Client: The target is the Holliday junction branch migration complex subunit RuvB, from Bacteroidota.

Target sequence: MEEDFDIRDNQLTNKEREYENALRPLSFNDFSGQDKVVDNLRIFVKAARLRGEALDHVLLHGPPGLGKTTLSNIIANELGVGFKVTSGPVLDKPGDLAGVLTSLEPNDVLFIDEIHRLSPVVEEYLYSAMEDYRIDIMIDKGPSARSIQIDLSPFTLVGATTRSGLLTAPLRARFGINLHLEYYDDDILSNIIRRSAVYWMCHVLFRLQERLRPEVEAHLVLRMPYYAVFVILLK

Starting minibinder: SEERVRELLRIIANSEDPDEVPRAIKELANIALEGDIEATIERAERMIEEAEREGDAKAVKNLKNARKALRIVQAMKQ

Backbone model:
């Protein structure tokens, strides 16, 4: 049973990957419920692509669970660049920031969740990285100190927080695009729940589909639009 | 330790795993912060010169990224 489940889980994972490969990477069209935010982002992304430059840094603020990470991934997909994910608490040591920043390829998107939780030391070095895509380094201490500049690849920082007021003023000032995400109305929330349920259910339904009686499956197709999509695309 | 620094630099220069290199750079930078950063940078610079002579473009890129990370944490130490 468990070994069959593991084998079936691998097969479900492979089938899930085939399902995702049959669909294009997530785009702005796939993001429900924040039409104003998405429309603004389309304009900024188009401008950045036409100029061949990194998108301006984006601050996403609003309650948890509104898809800030997903939206940030969509931004990277729309720009055709890489996507790196981290969080304020994870960037605990100076080497963590240094490692992340030096791993960025040109115009990559770096998402930092809970960005208000960055330590003051990490935050301070992020300022020049965000503003100039470089870090100034002081070689000596005291009055004989000299500065050396280390260039970074251009990148877009997408910061997420529950409220923009939790950020320091210097950090907040370095975000050129500030977007507020709000709770969805009932129709939009229903669509988000159904999309999430479809992805989650692929593992369960694929495993169970060969055991469903025909009359039960017909009932599900009629009553559950995402099950109908599952049947059409995965069977 | 100095042995770990050498091993991390070897991993950075030679690894075929794209996820292993960034992790090694993070660990190297954090270890060097607690030790002799200048000696670590000097070792990385010697390895960059050797990789350039051998024409190993991947090793040069990875080691230059490691040197960048080391110089960033050097600034933070001060």
């Amino acid at each position: 049973m468990e070994e069959d489940f593991d084998i079936r889980d691998n097969q479900l994972t492979n089938k899930e990957r085939e399902y995702e490969n049959a669909l294009r990477p997530l785009s702005f069209n796939d993001f429900s419920g924040q039409d104003k935010v998405v429309d603004n982002l389309r304009i900024f992304v188009k401008a950045a692509r036409l100029r061949g430059e990194a998108l301006d840094h984006v601050l996403l603020h609003g309650p948890p669970g509104l898809g800030k990470t997903t939206l940030s991934n969509i931004i990277a997909n729309e720009l055709g660049v890489g996507f790196k994910v981290t969080s304020g608490p994870v960037l605990d040591k100076p080497g963590d920031l240094a490692g992340v920043l030096t791993s960025l390829e040109p115009n990559d998107v770096l998402f930092i969740d809970e960005i208000h939780r960055l330590s003051p030391v990490v935050e301070e070095y992020l300022y020049s990285a965000m503003e100039d895509y470089r870090i100034d380094i002081m070689i000596d201490k005291g009055p004989s100190a000299r500065s050396i500049q280390i260039d970074l690849s251009p990148f877009t920082l997408v910061g997420a927080t529950t409220r923009s007021g939790l950020l320091t003023a210097p950090l907040r000032a370095r975000f050129g695009i500030n977007l507020h995400l709000e709770y969805y109305d009932d129709d939009i929330l229903s669509n988000i729940i159904r999309r999430s349920a479809v992805y989650w259910m692929c593992h369960v339904l694929f495993r169970l589909q060969e055991r469903l009686r025909p009359e039960v499956e017909a009932h599900l197709v009629l009553r559950m639009p995402y099950y109908a999509v599952f049947v059409i695309l995965l069977k | 330790s100095e042995e770990r620094v050498r091993e991390l630099l070897r991993i950075i220069a030679n690894s075929e795993d794209p996820d292993e290199v960034p992790r090694a750079i993070k660990e190297l930078a954090n270890i060097a912060l607690e030790g002799d950063i200048e000696a670590t940078i000097e070792r990385a610079e010697r390895m960059i010169e050797e990789a350039e002579r051998e024409g190993d473009a991947k090793a040069v890129k990875n080691l230059k990224n490691a040197r960048k990370a080391l110089r960033i944490v050097q600034a933070m130490k001060q």

Consultant: Every structure and effect discussed here is predicted by computation rather than measured.

Client: The first mutant is K26R, in binder helix 2, where lysine lies against target D96 and G99. Is predicted binding stronger or weaker?

Consultant: Neither; about equal. Arginine keeps the G99 contact and loses D96, which suggests that one long, positive side chain can stand in for another. The start remains the running best.

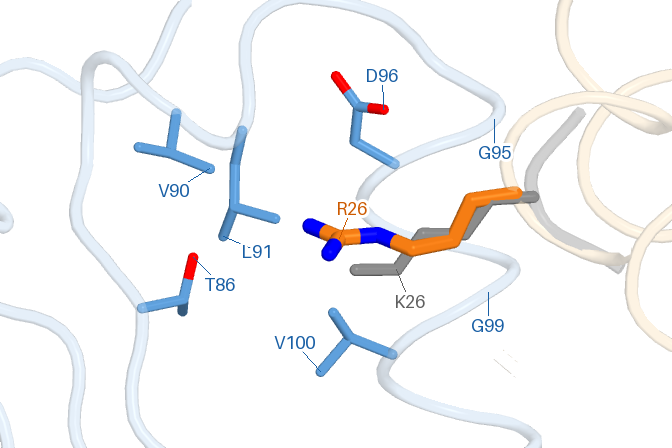
K26R near target G95, D96, G99 and V100, with the old side chain gray, the new one orange and target residues blue. Throughout, dashed lines are the polar contacts of just the one model drawn; only those that persist from model to model count as bonds in the text.

Client: In binder helix 4, R71 rests on target I150. How does R71K affect the computed favourability of binding?

Consultant: It is essentially unaffected, so R71 stays. Lysine only grazes I150, implying that arginine's contact there contributes little.

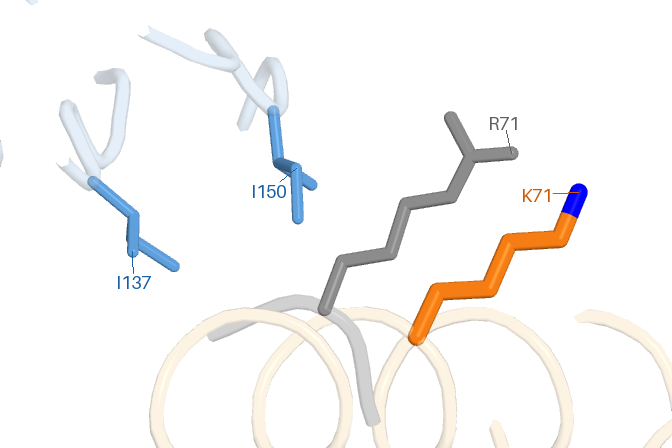
R71K with target I137 and I150.

Client: A29, in binder helix 2, just brushes target G95. What is the expected effect of A29G?

Consultant: It is expected to enhance binding greatly, and becomes the running best. Glycine also just brushes G95, while binder M76 gains a contact with target V122. Removing the methyl group may let the helices settle better against the target, though the contacts hardly explain so large an effect.

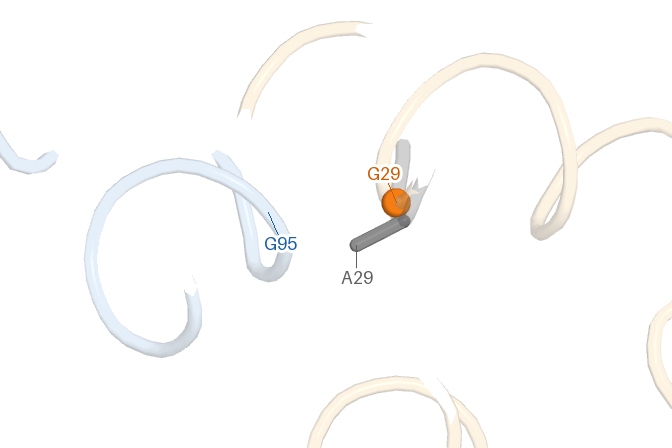
A29G with target G95.

Client: A75, in binder helix 4, touches target I137, and its backbone hydrogen-bonds to target Y125. What's A75V likely to do?

Consultant: Diminish binding, by the prediction, so alanine stays. Valine keeps both interactions and leans on Y125 too, but binder N65 loses its hydrogen bond to the target T102 backbone, and binder R71 leaves target I150. The branched side chain may nudge the helix out of place.

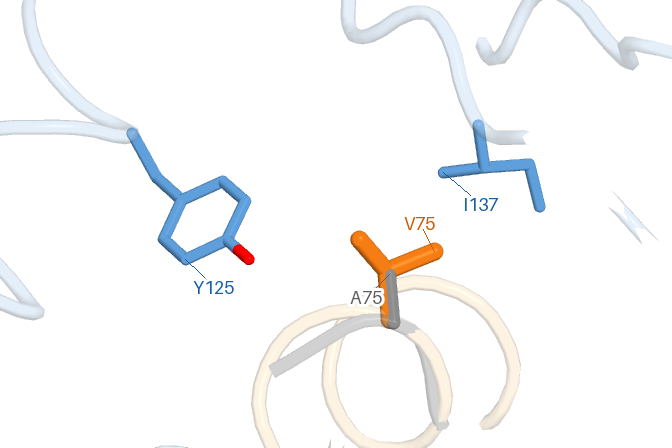
A75V with target Y125 and I137.

Client: V73, in the same helix, sits against target P94. Would V73M compromise the binder's hold?

Consultant: Yes, the predicted hold is far weaker. Methionine reaches target G95 and A98 instead, and binder R71 meets target I148 but nears the like-charged R146. Binder P22 loses target S103, while binder N30 loses target K93 and its hydrogen bond to G95. The longer side chain probably shifts the whole binder.

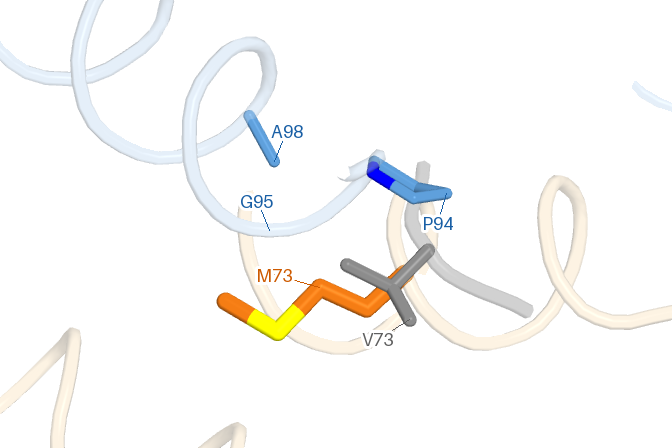
V73M with target P94, G95 and A98.

Client: The next mutant pairs K61N and A75R in helix 4. Binder K61 forms a salt bridge with target E105, and A75 meets target Y125 and I137. Does the modelled complex tighten or loosen?

Consultant: It loosens greatly, leaving no reliable placement from which to read contacts. Removing the salt bridge could matter, as could forcing a large, charged residue against a hydrophobic patch; this mutant cannot separate the two.

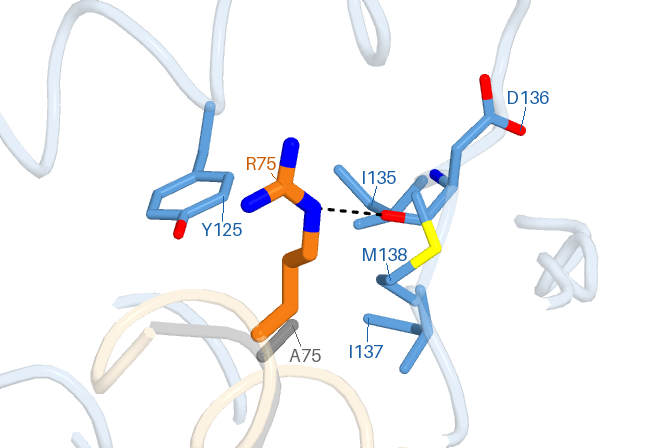
A75R with target Y125, I135, I137 and M138.

Client: N30, in binder helix 2, touches target K93 and G95, and hydrogen-bonds to D96 and the G95 backbone. Is N30W predicted to bind more strongly or more weakly?

Consultant: Far more weakly, and the binder's position becomes uncertain. Tryptophan probably cannot fit this spot or reproduce the hydrogen bonds of asparagine's small amide. The running best still carries only A29G.

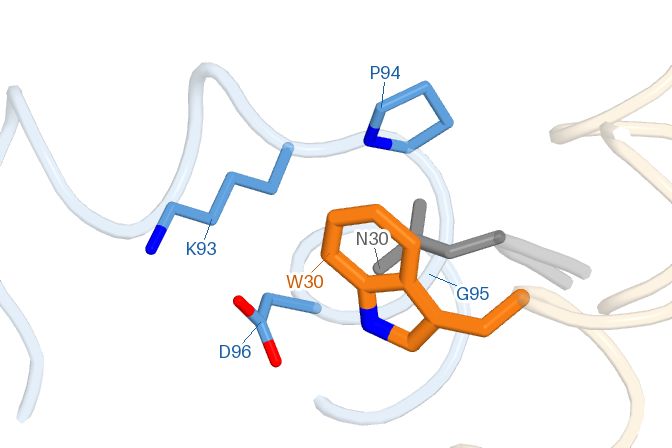
N30W with target K93, P94, G95 and D96.

Client: Now P18K comes with L33Y. Binder P18 is in a loop with no lasting target contact, and L33, in helix 2, touches target P94. What happens to the computed favourability of binding?

Consultant: It goes up, and both changes join the running best. K18 makes no consistent contact, Y33 stays on P94, and binder N65 loses its hydrogen bond to target T102. Aromatic rings often sit well on proline, and lysine could alter the loop or the overall charge, but neither change can be credited alone.

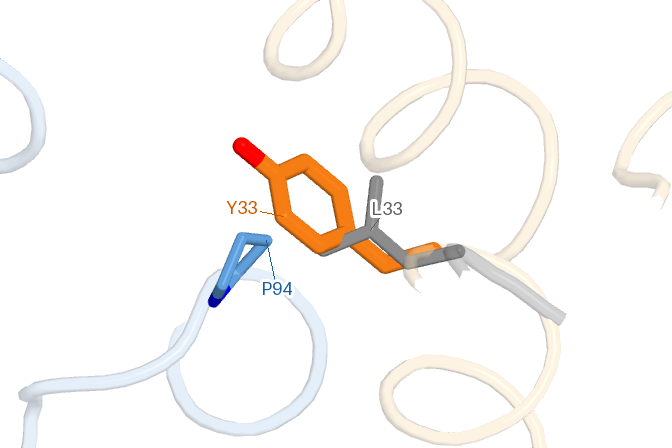
L33Y with target P94.

Client: Briefly, what is the expected effect of K61T, at the binder lysine that pairs with target E105?

Consultant: Next to none is expected, and K61 stays. Threonine has no persistent target contact, so the salt bridge seems dispensable. That casts suspicion on A75R in the earlier pair, although K61N itself is untested alone.

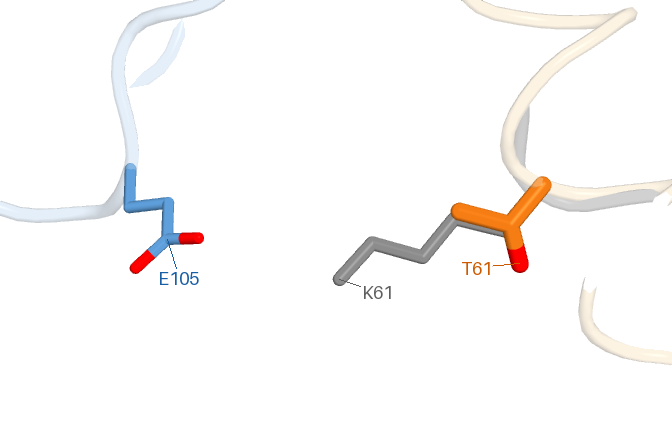
K61T with target E105.

Client: A69, in binder helix 4, nestles against target A98 and T102. What's A69D likely to do?

Consultant: It is predicted to diminish binding sharply, with no dependable arrangement of the complex. Aspartate probably pushes a charge into a snug site, where it must shed water without a compensating partner.

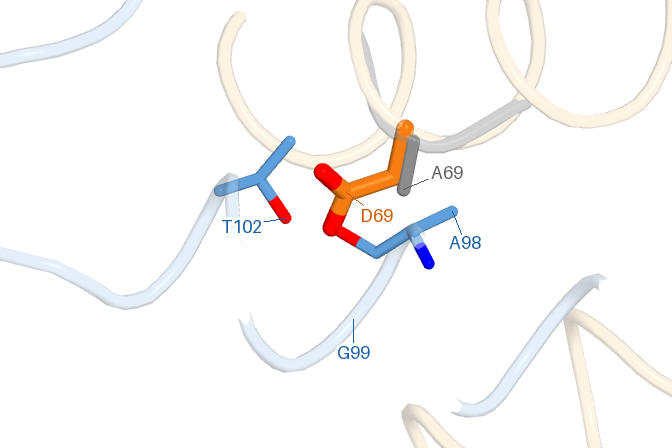
A69D laid onto the earlier design's pose, with target A98, G99 and T102.

Client: Take K26V with K68Q. Binder K26 now touches target G99 and V100; K68, in helix 4, lies along target I150 and hydrogen-bonds to the D151 backbone. Would the pair compromise the hold?

Consultant: Yes, the modelled hold weakens. V26 touches target D96 and G99, while Q68 keeps lysine's interactions and adds target T102. Binder N65 regains its hydrogen bond to T102, but binder M76 loses target L97. That lost hydrophobic contact or the removal of positive charge might be responsible, and neither change can be singled out.

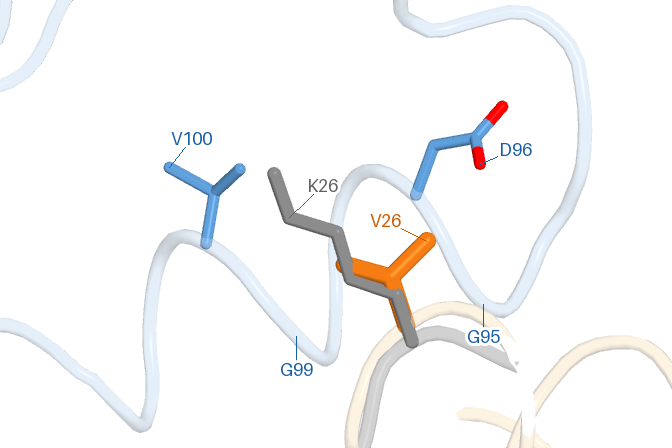
K26V with target G95, D96, G99 and V100.

Client: Does K26F alone, replacing that lysine on target G99 and V100, tighten or loosen the modelled complex?

Consultant: It loosens it, so lysine stays. Phenylalanine touches the same residues, but binder N30 loses contact with target K93. Since arginine is tolerated, this position seems to prefer a flexible, positive side chain, perhaps because the target's acidic D96 is close.

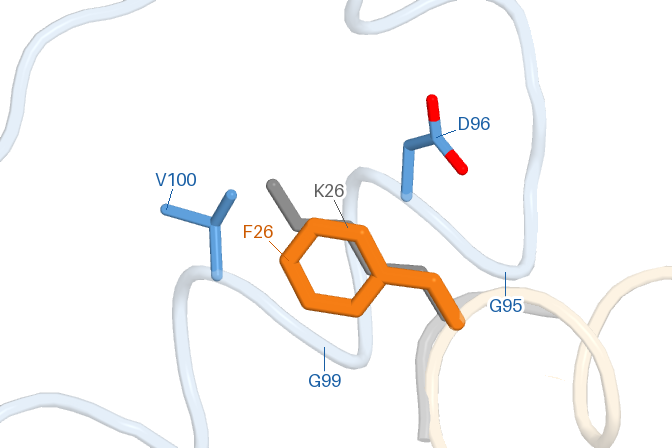
K26F with target G95, D96, G99 and V100.

Client: Binder Y33 rests on target P94. With Y33I, is predicted binding stronger or weaker?

Consultant: Neither; it is about level, and the running best keeps tyrosine. Isoleucine also covers P94, and binder N65 touches target T102 and hydrogen-bonds to its backbone. A ring seems unnecessary here, which leaves the source of the gain from P18K with L33Y unresolved.

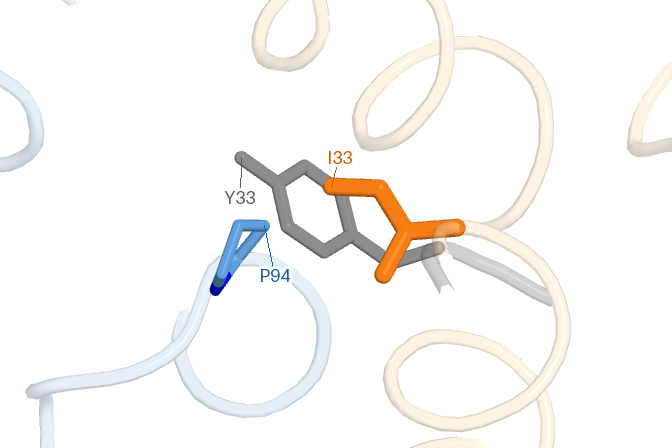
Y33I with target P94.

Client: I72, in binder helix 4, sits among target A98, I135 and I150. How does I72R affect the computed favourability of binding?

Consultant: It goes down steeply, and no trustworthy binding position emerges. Those target side chains are all nonpolar, so they probably suit isoleucine while offering nothing to offset burying arginine's charge.

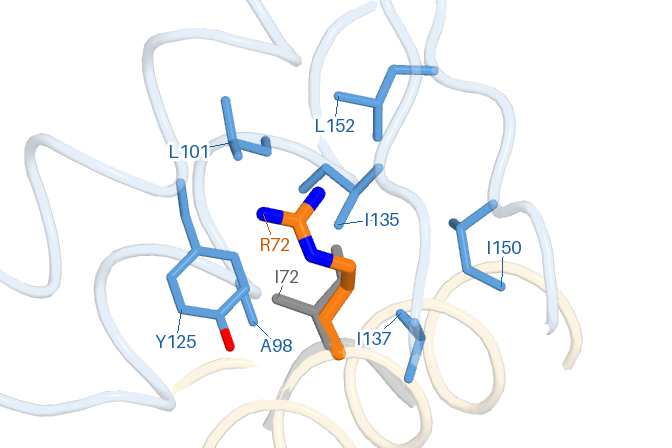
I72R laid onto the earlier design's pose, with target A98, L101, I135 and I150.

Client: And the expected effect of R71W, where the binder's arginine lies on target I150?

Consultant: It is expected to enhance binding greatly, and becomes the running best. Tryptophan spans target I148 and I150. Binder Q74 gains target I139 and binder K26 gains target G95, though the binder A75 backbone loses its hydrogen bond to target Y125. The broad ring probably covers these hydrophobic strand residues better than arginine or lysine can.

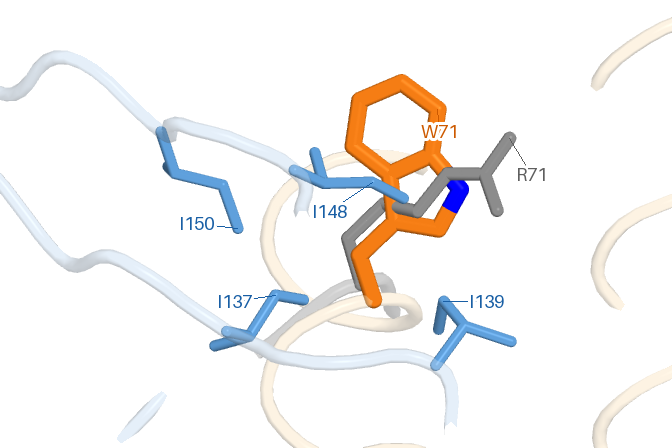
R71W with target I137, I139, I148 and I150.

Client: Which design ranks best overall?

Consultant: The one carrying P18K, A29G, L33Y and R71W. It is predicted to bind far better than the start, and its interface is modelled with confidence.

Its sequence: SEERVRELLRIIANSEDKDEVPRAIKELGNIAYEGDIEATIERAERMIEEAEREGDAKAVKNLKNARKALWIVQAMKQ

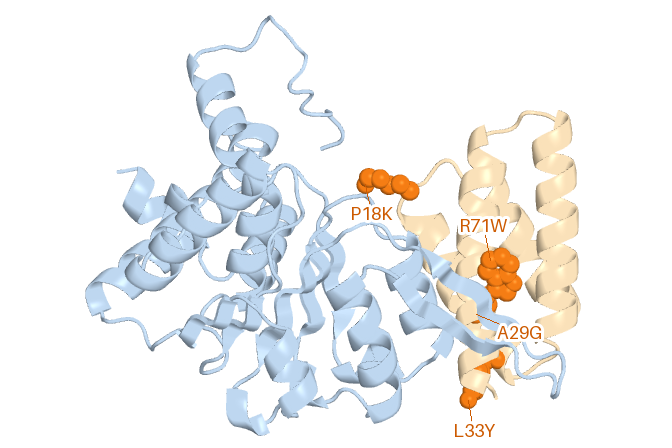
The whole final complex, with the target pale blue, the binder pale orange and side chains that differ from the start as orange spheres.

Client: What does this target want from a binder?

Consultant: The predictions favor binder helices 2 and 4 fitting closely against the target's helix from P94 to S103, with helix 4 also covering the neighbouring strand isoleucines. On helix 4, that means a broad aromatic at 71, a hydrophobic residue at 72, compact valine at 73 and small alanines at 69 and 75. Binder M76 lies against target P94, L97 and Y125, though no mutant tests it.

On helix 2, they favor glycine at 29, asparagine's hydrogen bonds at 30 and a long, positive side chain at 26. Position 33 accepts tyrosine or isoleucine, and the salt bridge from 61 appears optional.

They disfavor aspartate at 69 and arginine at 72, where charge would meet largely nonpolar surfaces, along with phenylalanine at 26 and extra bulk at 30, 73 or 75. A large side chain seems to pay where it can lie across open hydrophobic surface, and to cost where the fit is already close.